# Fitting an antibody Fv to a SpoVG family protein

A serine set between two glycines marks an exposed loop on this target, a SpoVG family protein from unclassified Candidatus Peregrinibacteria. The binding site runs from that loop across neighboring strand residues to a helical surface.

Target, possibly one domain of the protein: MTDFQISDVRIIPVHPNGGLVAFASCIINRKLYLSSIAIHKKLDGSGLRLTYPTKKGSGKDFTIFHPLEPSLSKTMEEAVFAEYQRLYD

Starting Fv: VH: EVQLQQSGAELVRAGSSVKMSCKASGYTSTNYVMNWVKQRPGQGLEWIGYIVSETGITKYNEKFKGKTTLTVDKSSSTAYMQLRSLTSEDSAVYFCARHKYASSPGILKYWGQGTTLTVSS VL: DIQMTQTTSSLSASLGDRVTISCRASQDIGIDLNWYQQKPDGTVSLLIYYADRLHSGVPSRFSGSGSGTDYSLTISNLEQEDIATYFCQQGDTPPFTFGGGTKLEIK

The predicted pose of the binder on its target:
Amino acid sequence: MTDFQISDVRIIPVHPNGGLVAFASCIINRKLYLSSIAIHKKLDGSGLRLTYPTKKGSGKDFTIFHPLEPSLSKTMEEAVFAEYQRLYD
Amino acid sequence: EVQLQQSGAELVRAGSSVKMSCKASGYTSTNYVMNWVKQRPGQGLEWIGYIVSETGITKYNEKFKGKTTLTVDKSSSTAYMQLRSLTSEDSAVYFCARHKYASSPGILKYWGQGTTLTVSS
Amino acid sequence: DIQMTQTTSSLSASLGDRVTISCRASQDIGIDLNWYQQKPDGTVSLLIYYADRLHSGVPSRFSGSGSGTDYSLTISNLEQEDIATYFCQQGDTPPFTFGGGTKLEIK
């Protein structure tokens, strides 16, 4: 069963800052390009996590985009983290 | 492919301690989370805790705090579990298992063969 | 702690049958539900992760479903090699608790 297809993952490493180690971009279903996805190391070293780009609003930050379904969120994580680990682990 | 080889069966006296090992081989990341799982005869699986190889940080099931100490030796790719103050309730097979993804330490992709511990009176 | 319940402790079925094993979490764990197979010789292996994703090398006759608190593992076209005990396990929050297991036997 295919929910979403993630391809063309690119990783842009940064000098580590508070857990942030890289930014990622990818293509969903060969139709939608997403970028500026931040890759963080968890504080305890148990893994990685993603955060999605935000802009400041009145009093709070708002995401520019983010996955709505846990399934898509996990699919994006699997693809991005696999490429990050392939390049930098 | 990662392979996990656990130390051999142990027969020990009640009240003593035991330390068992789990050695990783095959090509793999040096950054991993090693989980330990207990299975009493004829019973289900019970999660004990994990240790993060990179940092040495541990997380324990509260039931096993005070009973269990997890350590790693990164130079030999070996994780250890020590059980103290042994009773007959500690007689079980103990598995090591490591996660599938960096972000999901609870997904146990690779399993060792298990170490059988028998605690005698 | 999150309790994982498999209400069926043993199940008998015939070769070629479709069997379904249920698992319930005591609180919402989303899709952080994994299934493991323990063969009679004691070896344990991952079957399904994130509720419905087949681990590499697992036959397509295995499938998983569910989200939230209710999950199931389905084996279609049961084969002799499927004799095993099946455990669900939540991967959301430590302690990463397991269900009690469902032992599958062939009639």

The structures are models, and every statement about binding is a prediction drawn from them, with nothing measured. Binder residues carry H: or L: for the heavy or light chain and are numbered sequentially along each; target residues have no prefix.

Initially, the heavy chain covers the loop from Asp44 to Ser46, while the light chain meets the helix at Ser71, Lys74, Thr75 and Glu78. The starting design is the first running best.

## 1. H:Ala102Val and L:Tyr49Trp

H:Ala102 in CDR-H3 grazes Ser46, Gly47, Leu48 and Gln85, and the framework residue L:Tyr49 rests against Glu78. With both enlarged, computed binding goes down sharply. The variant has no reliable docked position, so crowding at either site is only a guess.

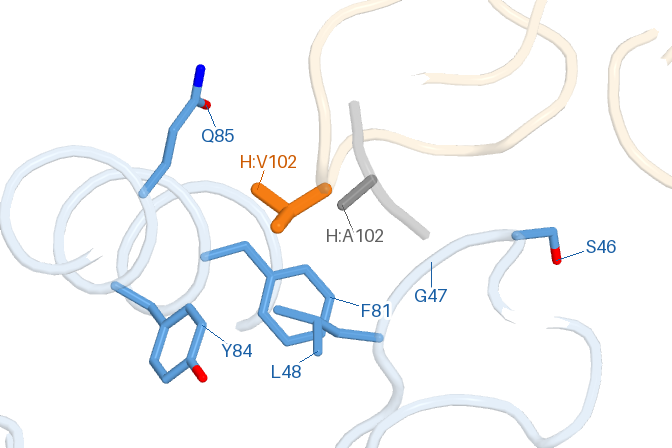
H:Ala102Val near Ser46, Leu48 and Gln85, with the old side chain gray, the new one orange and target residues blue. In every panel, a dashed line is a polar contact in that particular model; the text follows the consensus of the predictions, so the two can differ.

## 2. H:Val33Gln and L:Tyr49Glu

H:Val33 in CDR-H1 lies against Ser46, and L:Tyr49 against Glu78. The predicted loss is large, and no dependable pose emerges. A glutamate beside Glu78 could be repelled, though the glutamine may also contribute.

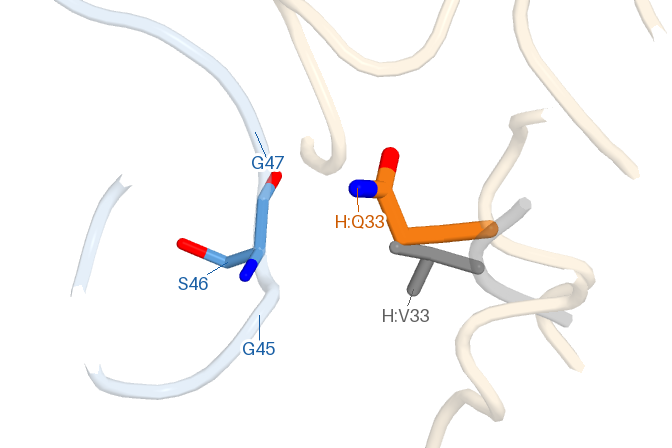
H:Val33Gln beside Gly45, Ser46 and Gly47.

## 3. H:Tyr50Asp and L:Arg53Ile

H:Tyr50 in CDR-H2 just reaches Asp44 and Ser46. L:Arg53 in CDR-L2 pairs with Glu78 and hydrogen-bonds to Thr75 and the Ser71 backbone. This variant is far inferior by the score and cannot be placed with confidence. Isoleucine can make none of the arginine's polar bonds, and aspartate may repel Asp44.

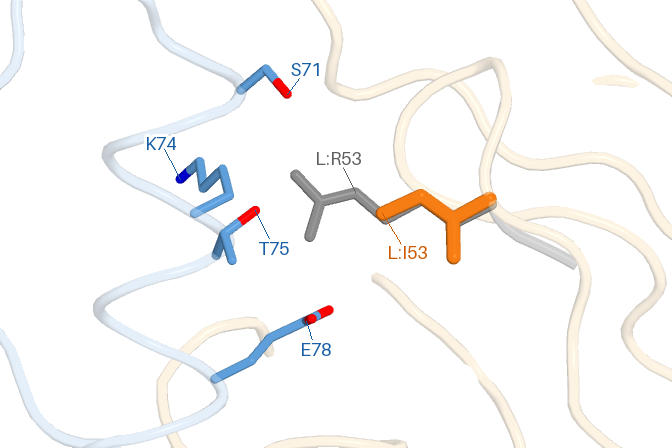
L:Arg53Ile, overlaid on the earlier pose, with Ser71, Thr75 and Glu78.

## 4. H:Val33Thr and L:Arg53Ser

These replacements alter the valine on Ser46 and the arginine linking Ser71, Thr75 and Glu78. The Fv is predicted to bind much more weakly, with its placement unresolved. Threonine preserves valine's shape, so I suspect the short, uncharged serine, though neither is tested alone.

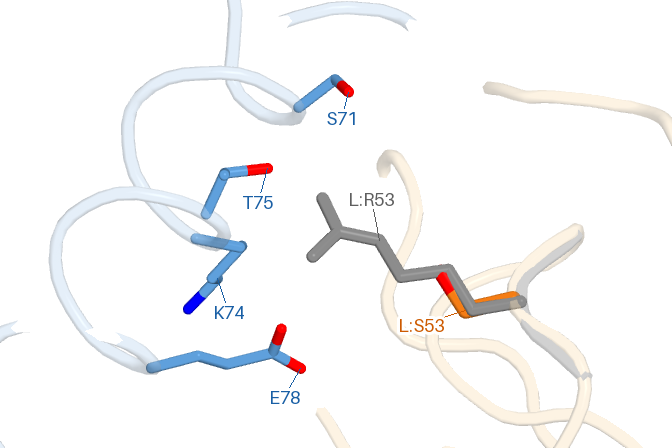
L:Arg53Ser, overlaid on the earlier pose, with Ser71, Thr75 and Glu78.

## 5. L:Asp32Arg and L:Tyr49Arg

L:Asp32 in CDR-L1 lightly contacts Lys74, and L:Tyr49 covers Glu78. Computed binding falls steeply, leaving no trustworthy pose. Arginine might complement Glu78, but it sacrifices the aromatic ring, and the other arginine brings positive charge toward Lys74.

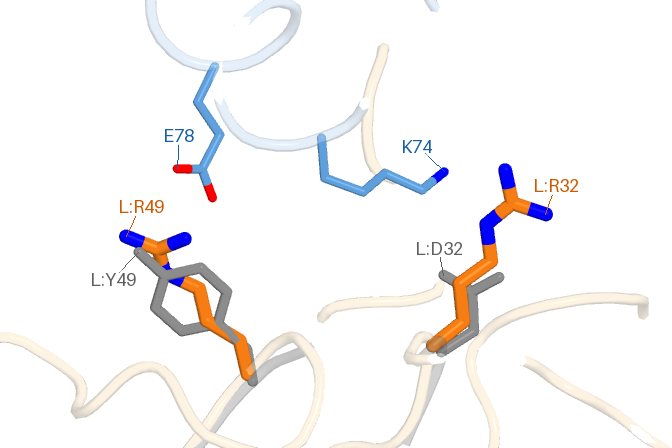
L:Asp32Arg and L:Tyr49Arg, overlaid on the earlier pose, with Lys74 and Glu78.

## 6. H:Tyr101Trp and L:Ile31Val

H:Tyr101 in CDR-H3 has no persistent target contact, while L:Ile31 lies against Ser71 and Lys74. The result is a predicted gain, and this pair joins the running best.

H:Trp101 packs against Leu48 and Gln85, L:Val31 meets Pro70 and Lys74, and H:Tyr50 gains a hydrogen bond to Asp44. The larger indole plausibly buries surface that tyrosine misses, although the valine may share the credit.

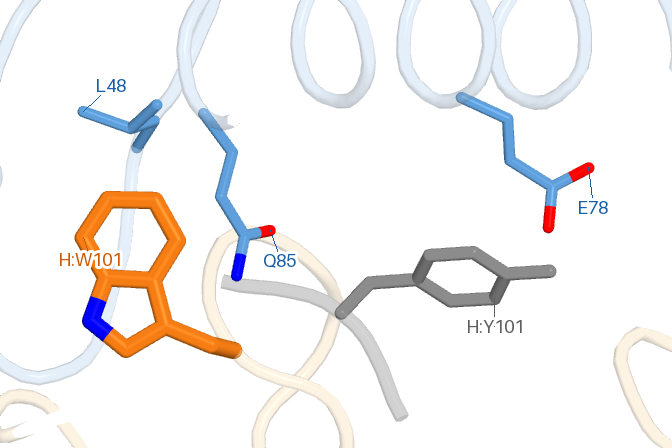
H:Tyr101Trp with Leu48, Glu78 and Gln85.

## 7. H:Thr55Lys and L:Asp32Trp

In the running best, H:Thr55 hydrogen-bonds to the Asp44 backbone, and L:Asp32 forms a salt bridge with Lys74. Replacing both brings a large predicted loss and no credible pose. Tryptophan cannot keep the salt bridge, and lysine is probably too long to reproduce threonine's bond.

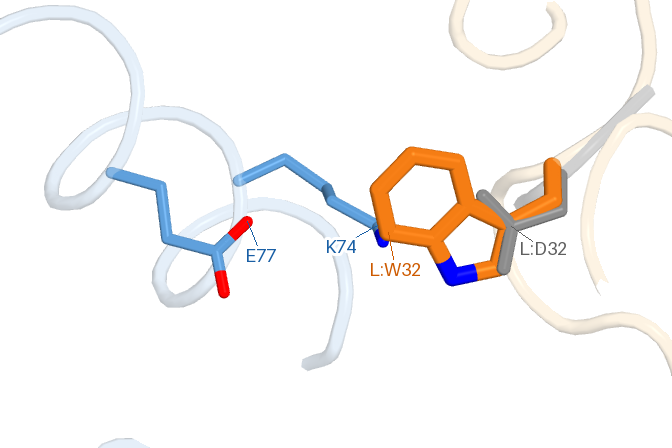
L:Asp32Trp, overlaid on the earlier pose, with Lys74 and Glu77.

## 8. H:His99Arg and L:Gly30Glu

H:His99 brushes Ser46, and L:Gly30 makes no lasting contact. Computed binding goes up, so both replacements are carried forward.

L:Glu30 now rests on Pro70, while H:Arg99 has no stable partner in this model. A side chain in place of glycine may extend the interface along the helix, but these contacts explain the gain only in part.

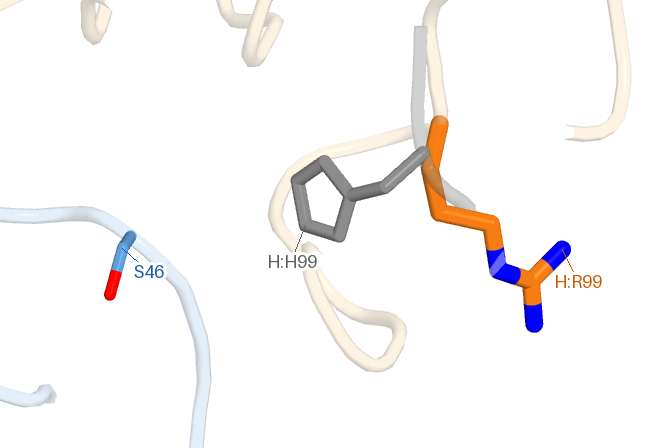
H:His99Arg near Ser46.

## 9. H:Asn31Arg and H:Tyr50Arg

H:Asn31 has no regular partner; H:Tyr50 bonds to Asp44 and packs against Ser46. Predicted binding is essentially unchanged, and the running best stands.

H:Arg50 forms a salt bridge with Asp44 but gives up the Ser46 packing, and H:Arg31 approaches the like-charged Lys41. The benefits and costs may cancel.

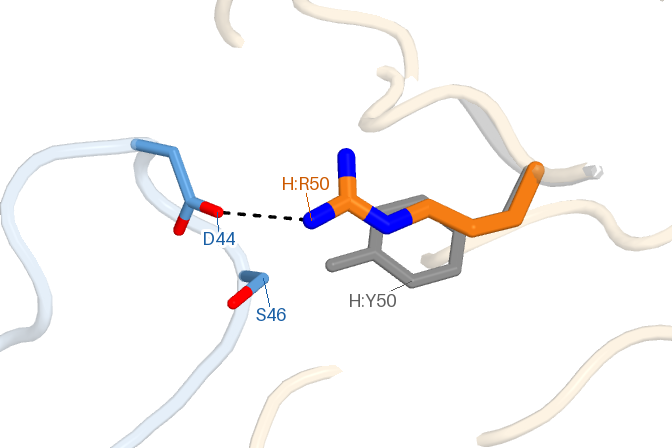
H:Tyr50Arg with Asp44 and Ser46.

## 10. H:Ser29Asn and L:Tyr50Asp

H:Ser29 hydrogen-bonds to the terminal Asp89, and L:Tyr50 lies against Lys74. By the score the variant is far inferior, and its docking is uncertain. Aspartate offers Lys74 an opposite charge, but the ring's packing may matter more, or asparagine may spoil the Asp89 bond.

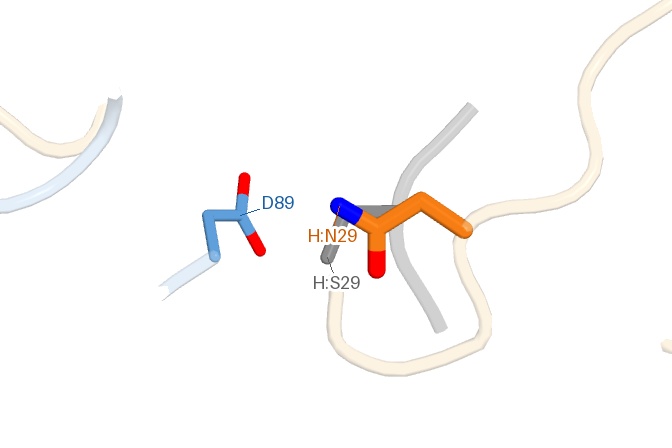
H:Ser29Asn, overlaid on the earlier pose, with Asp89.

## 11. H:Val33Gln and H:Ser103Gly

H:Val33 sits against Ser46, which H:Ser103 now only skims. The pair is predicted to bind far more weakly.

H:Gln33 scarcely reaches Ser46, and H:Gly103 has no consistent contact. H:Tyr50 and H:Val52 also lose Ser46, and H:Thr55 loses its Asp44 bond. A new salt bridge from H:Lys100 to Glu78 and H:Trp101 packing on Gln85 do not compensate. The heavy chain seems to loosen its hold on the loop, perhaps through glutamine's length or glycine's flexibility.

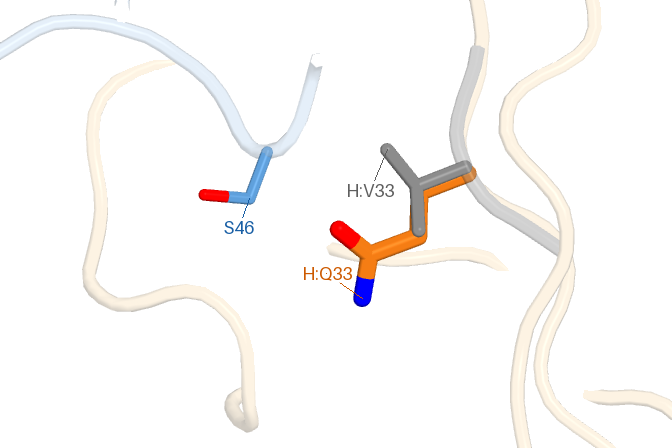
H:Val33Gln beside Ser46.

## 12. H:Tyr50Arg, H:Lys100Asn and H:Lys109Asp

H:Tyr50 engages Asp44 and Ser46, H:Lys100 leans on Gln85, and H:Lys109 has no sustained target contact. Computed binding goes down.

H:Arg50 again pairs with Asp44, H:Asn100 only grazes Gln85, and H:Asp109 stays unengaged, while H:Trp101 picks up Tyr84. Reduced packing or an indirect effect of the charge reversal on CDR-H3 could be responsible; the contacts do not decide it.

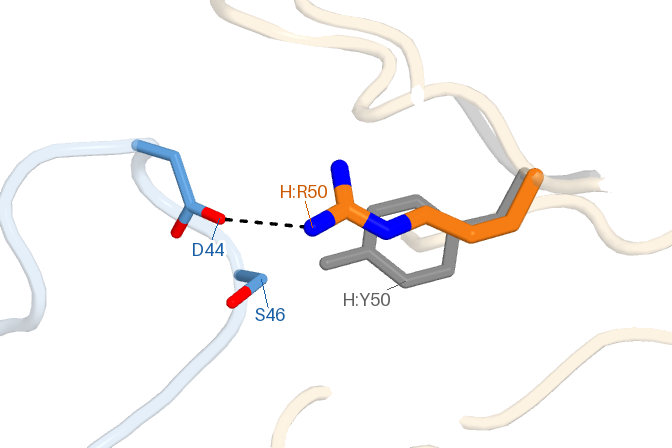
H:Tyr50Arg with Asp44 and Ser46.

## 13. H:Asn31Arg, H:Lys100Asn and H:Pro105Ser

H:Asn31 lacks a steady partner, H:Lys100 contacts Gln85, and H:Pro105 just meets Lys42. This variant is superior by the score and becomes the running best.

H:Arg31 hydrogen-bonds to the Tyr88 backbone, despite nearby Lys41. H:Asn100 brushes Gln85, and H:Ser105 has no firm contact. H:Trp101 exchanges Gly47 for Tyr84, and H:Ala102 gains a backbone-to-backbone hydrogen bond with Leu48. Removing proline may let CDR-H3 settle against the strand. The other two replacements appeared earlier without a gain, but with different partners, so the serine's role remains an inference.

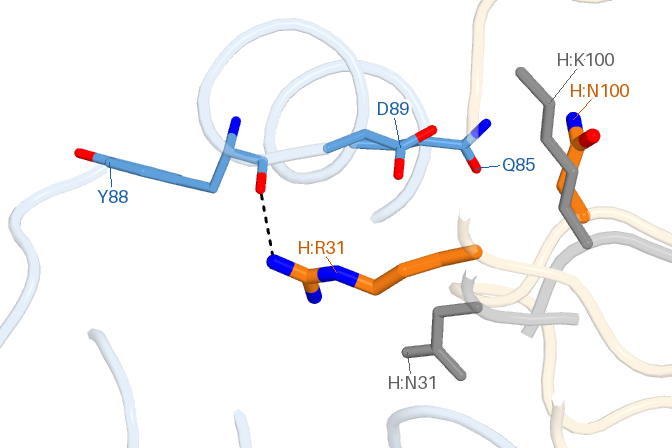
H:Asn31Arg and H:Lys100Asn with Gln85, Tyr88 and Asp89.

## 14. H:Ser29Asp and H:Arg31Pro

H:Ser29 bonds to Asp89, and H:Arg31 to the Tyr88 backbone, close to Lys41. Replacing them gives a predicted loss.

H:Asp29 makes no stable contact, and H:Pro31 only skirts Asp89. Losing both hydrogen bonds is the likely cost, perhaps compounded by repulsion between the aspartates.

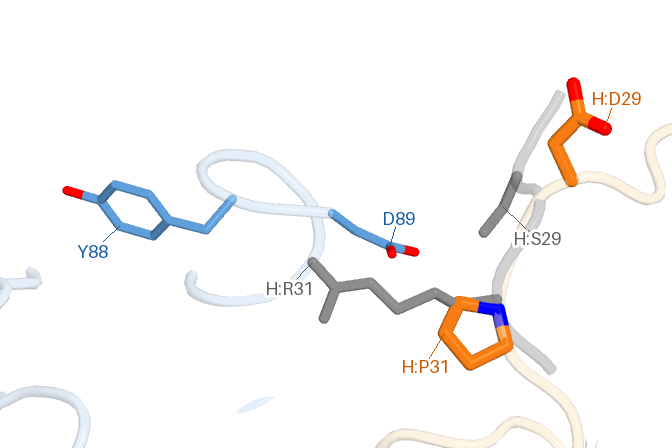
H:Arg31Pro and H:Ser29Asp with Tyr88 and Asp89.

## 15. H:Ile57Gln and H:Ser104Gly

H:Ile57 rests against Asp44; H:Ser104 contacts Lys42 and hydrogen-bonds to the Leu48 backbone. Computed binding holds about level, and neither replacement is kept.

H:Gln57 preserves the Asp44 packing, and H:Gly104 bonds to Lys42 through its backbone. One hydrogen bond apparently substitutes for another.

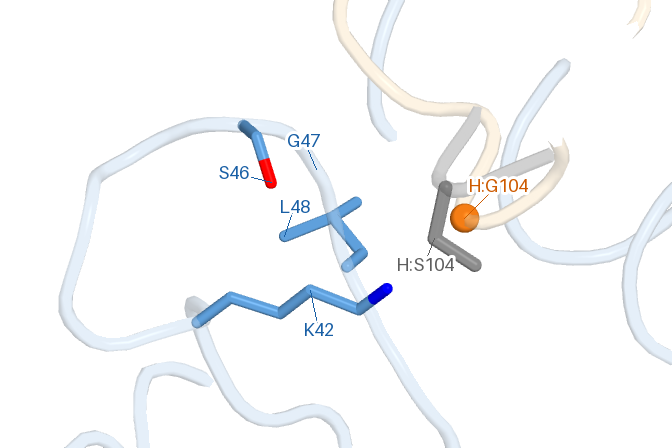
H:Ser104Gly with Lys42 and Leu48.

## 16. H:Ser103Ile and H:Ser104Arg

H:Ser103 grazes Ser46 and Gly47, while H:Ser104 engages Lys42 and Leu48. There is no clear predicted change, so the running best keeps both serines.

H:Ile103 packs against Phe81, and H:Arg104 lies along Arg49 and pairs with Glu77. H:Asn100 bonds to Gln85, H:Trp101 bonds to Asp89, and L:Tyr50 reaches Glu78. However, H:Val33 leaves Ser46 and the serine's bond to Leu48 is gone, which may offset these additions.

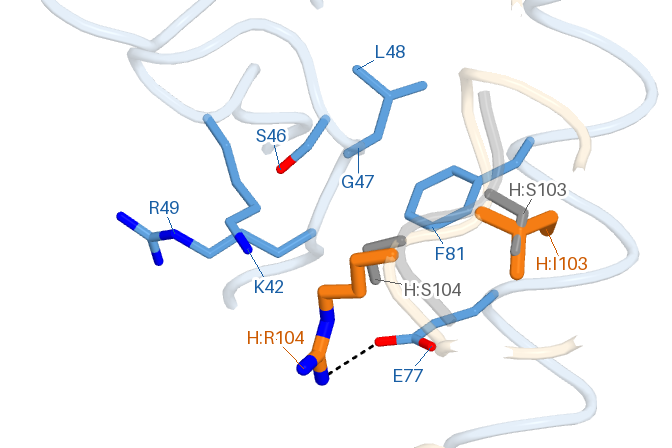
H:Ser104Arg and H:Ser103Ile with Leu48, Arg49, Glu77 and Phe81.

## 17. H:Ala102Glu and L:Glu30Phe

H:Ala102 bonds to Leu48 through its backbone and packs against Leu48 and Gln85; L:Glu30 rests on Pro70. Computed binding drops substantially.

H:Glu102 retains those contacts and adds Phe81, and L:Phe30 still meets Pro70. Elsewhere, H:Val33 loses Ser46 and L:Arg53 loses its packing on Thr75. Burying a carboxylate beside leucine and phenylalanine could be costly, though the variant does not separate this from the change at L:30.

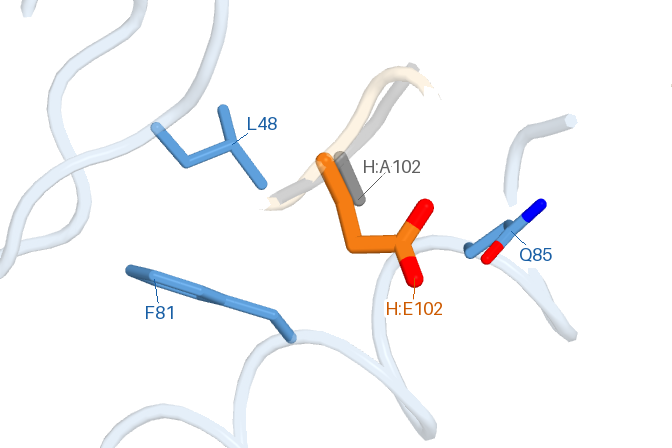
H:Ala102Glu with Leu48, Phe81 and Gln85.

## The resulting design

Variant 13 is the best overall and is predicted to bind far more tightly than the start, with moderate confidence in its modeled interface. It carries H:Asn31Arg, H:His99Arg, H:Lys100Asn, H:Tyr101Trp, H:Pro105Ser, L:Gly30Glu and L:Ile31Val.

Final Fv: VH: EVQLQQSGAELVRAGSSVKMSCKASGYTSTRYVMNWVKQRPGQGLEWIGYIVSETGITKYNEKFKGKTTLTVDKSSSTAYMQLRSLTSEDSAVYFCARRNWASSSGILKYWGQGTTLTVSS VL: DIQMTQTTSSLSASLGDRVTISCRASQDIEVDLNWYQQKPDGTVSLLIYYADRLHSGVPSRFSGSGSGTDYSLTISNLEQEDIATYFCQQGDTPPFTFGGGTKLEIK

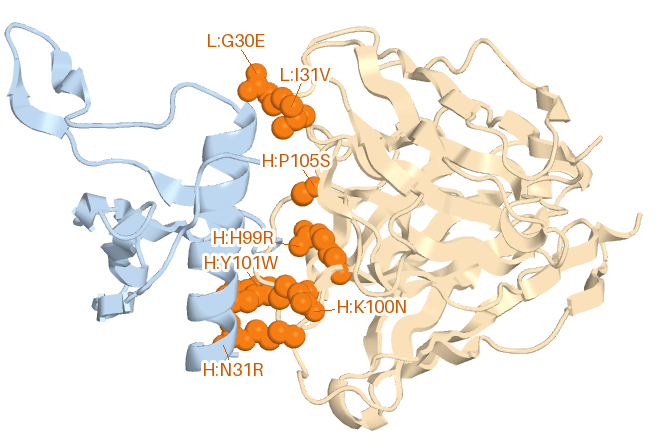
The final complex, with the target pale blue, the binder pale orange and side chains that differ from the start shown as orange spheres.

## What this target asks of a binder

Since replacements always came in groups, preferences at single positions are tentative. At the center, the predictions favor a large aromatic at H:101, where tryptophan finally packs against Lys41, Leu48 and Tyr84 and bonds to the Gly45 backbone. Beside it, they favor a small residue at H:102, whose backbone pairs with Leu48.

The loop from Asp44 to Ser46 suits compact valines at H:33 and H:52 and a hydrogen-bonding tyrosine at H:50, with H:Arg99 reaching the Ser46 backbone in the final model. The target's C-terminus suits hydrogen-bond donors, H:Ser29 for Asp89 and H:Arg31 for Tyr88.

Along the helix, the models favor charge partners flanked by rings: L:Asp32 and L:Tyr50 for Lys74, and L:Arg53 and L:Tyr49 for Glu78. L:Glu30 and L:Val31 cover Pro70.

The predictions argue against removing those rings or salt bridges, enlarging H:33 or H:102, and placing acids beside Asp44, Glu78 or Asp89. H:57 and H:104 appear more tolerant, and extra contacts bring no predicted gain in the variants that give up packing on Ser46.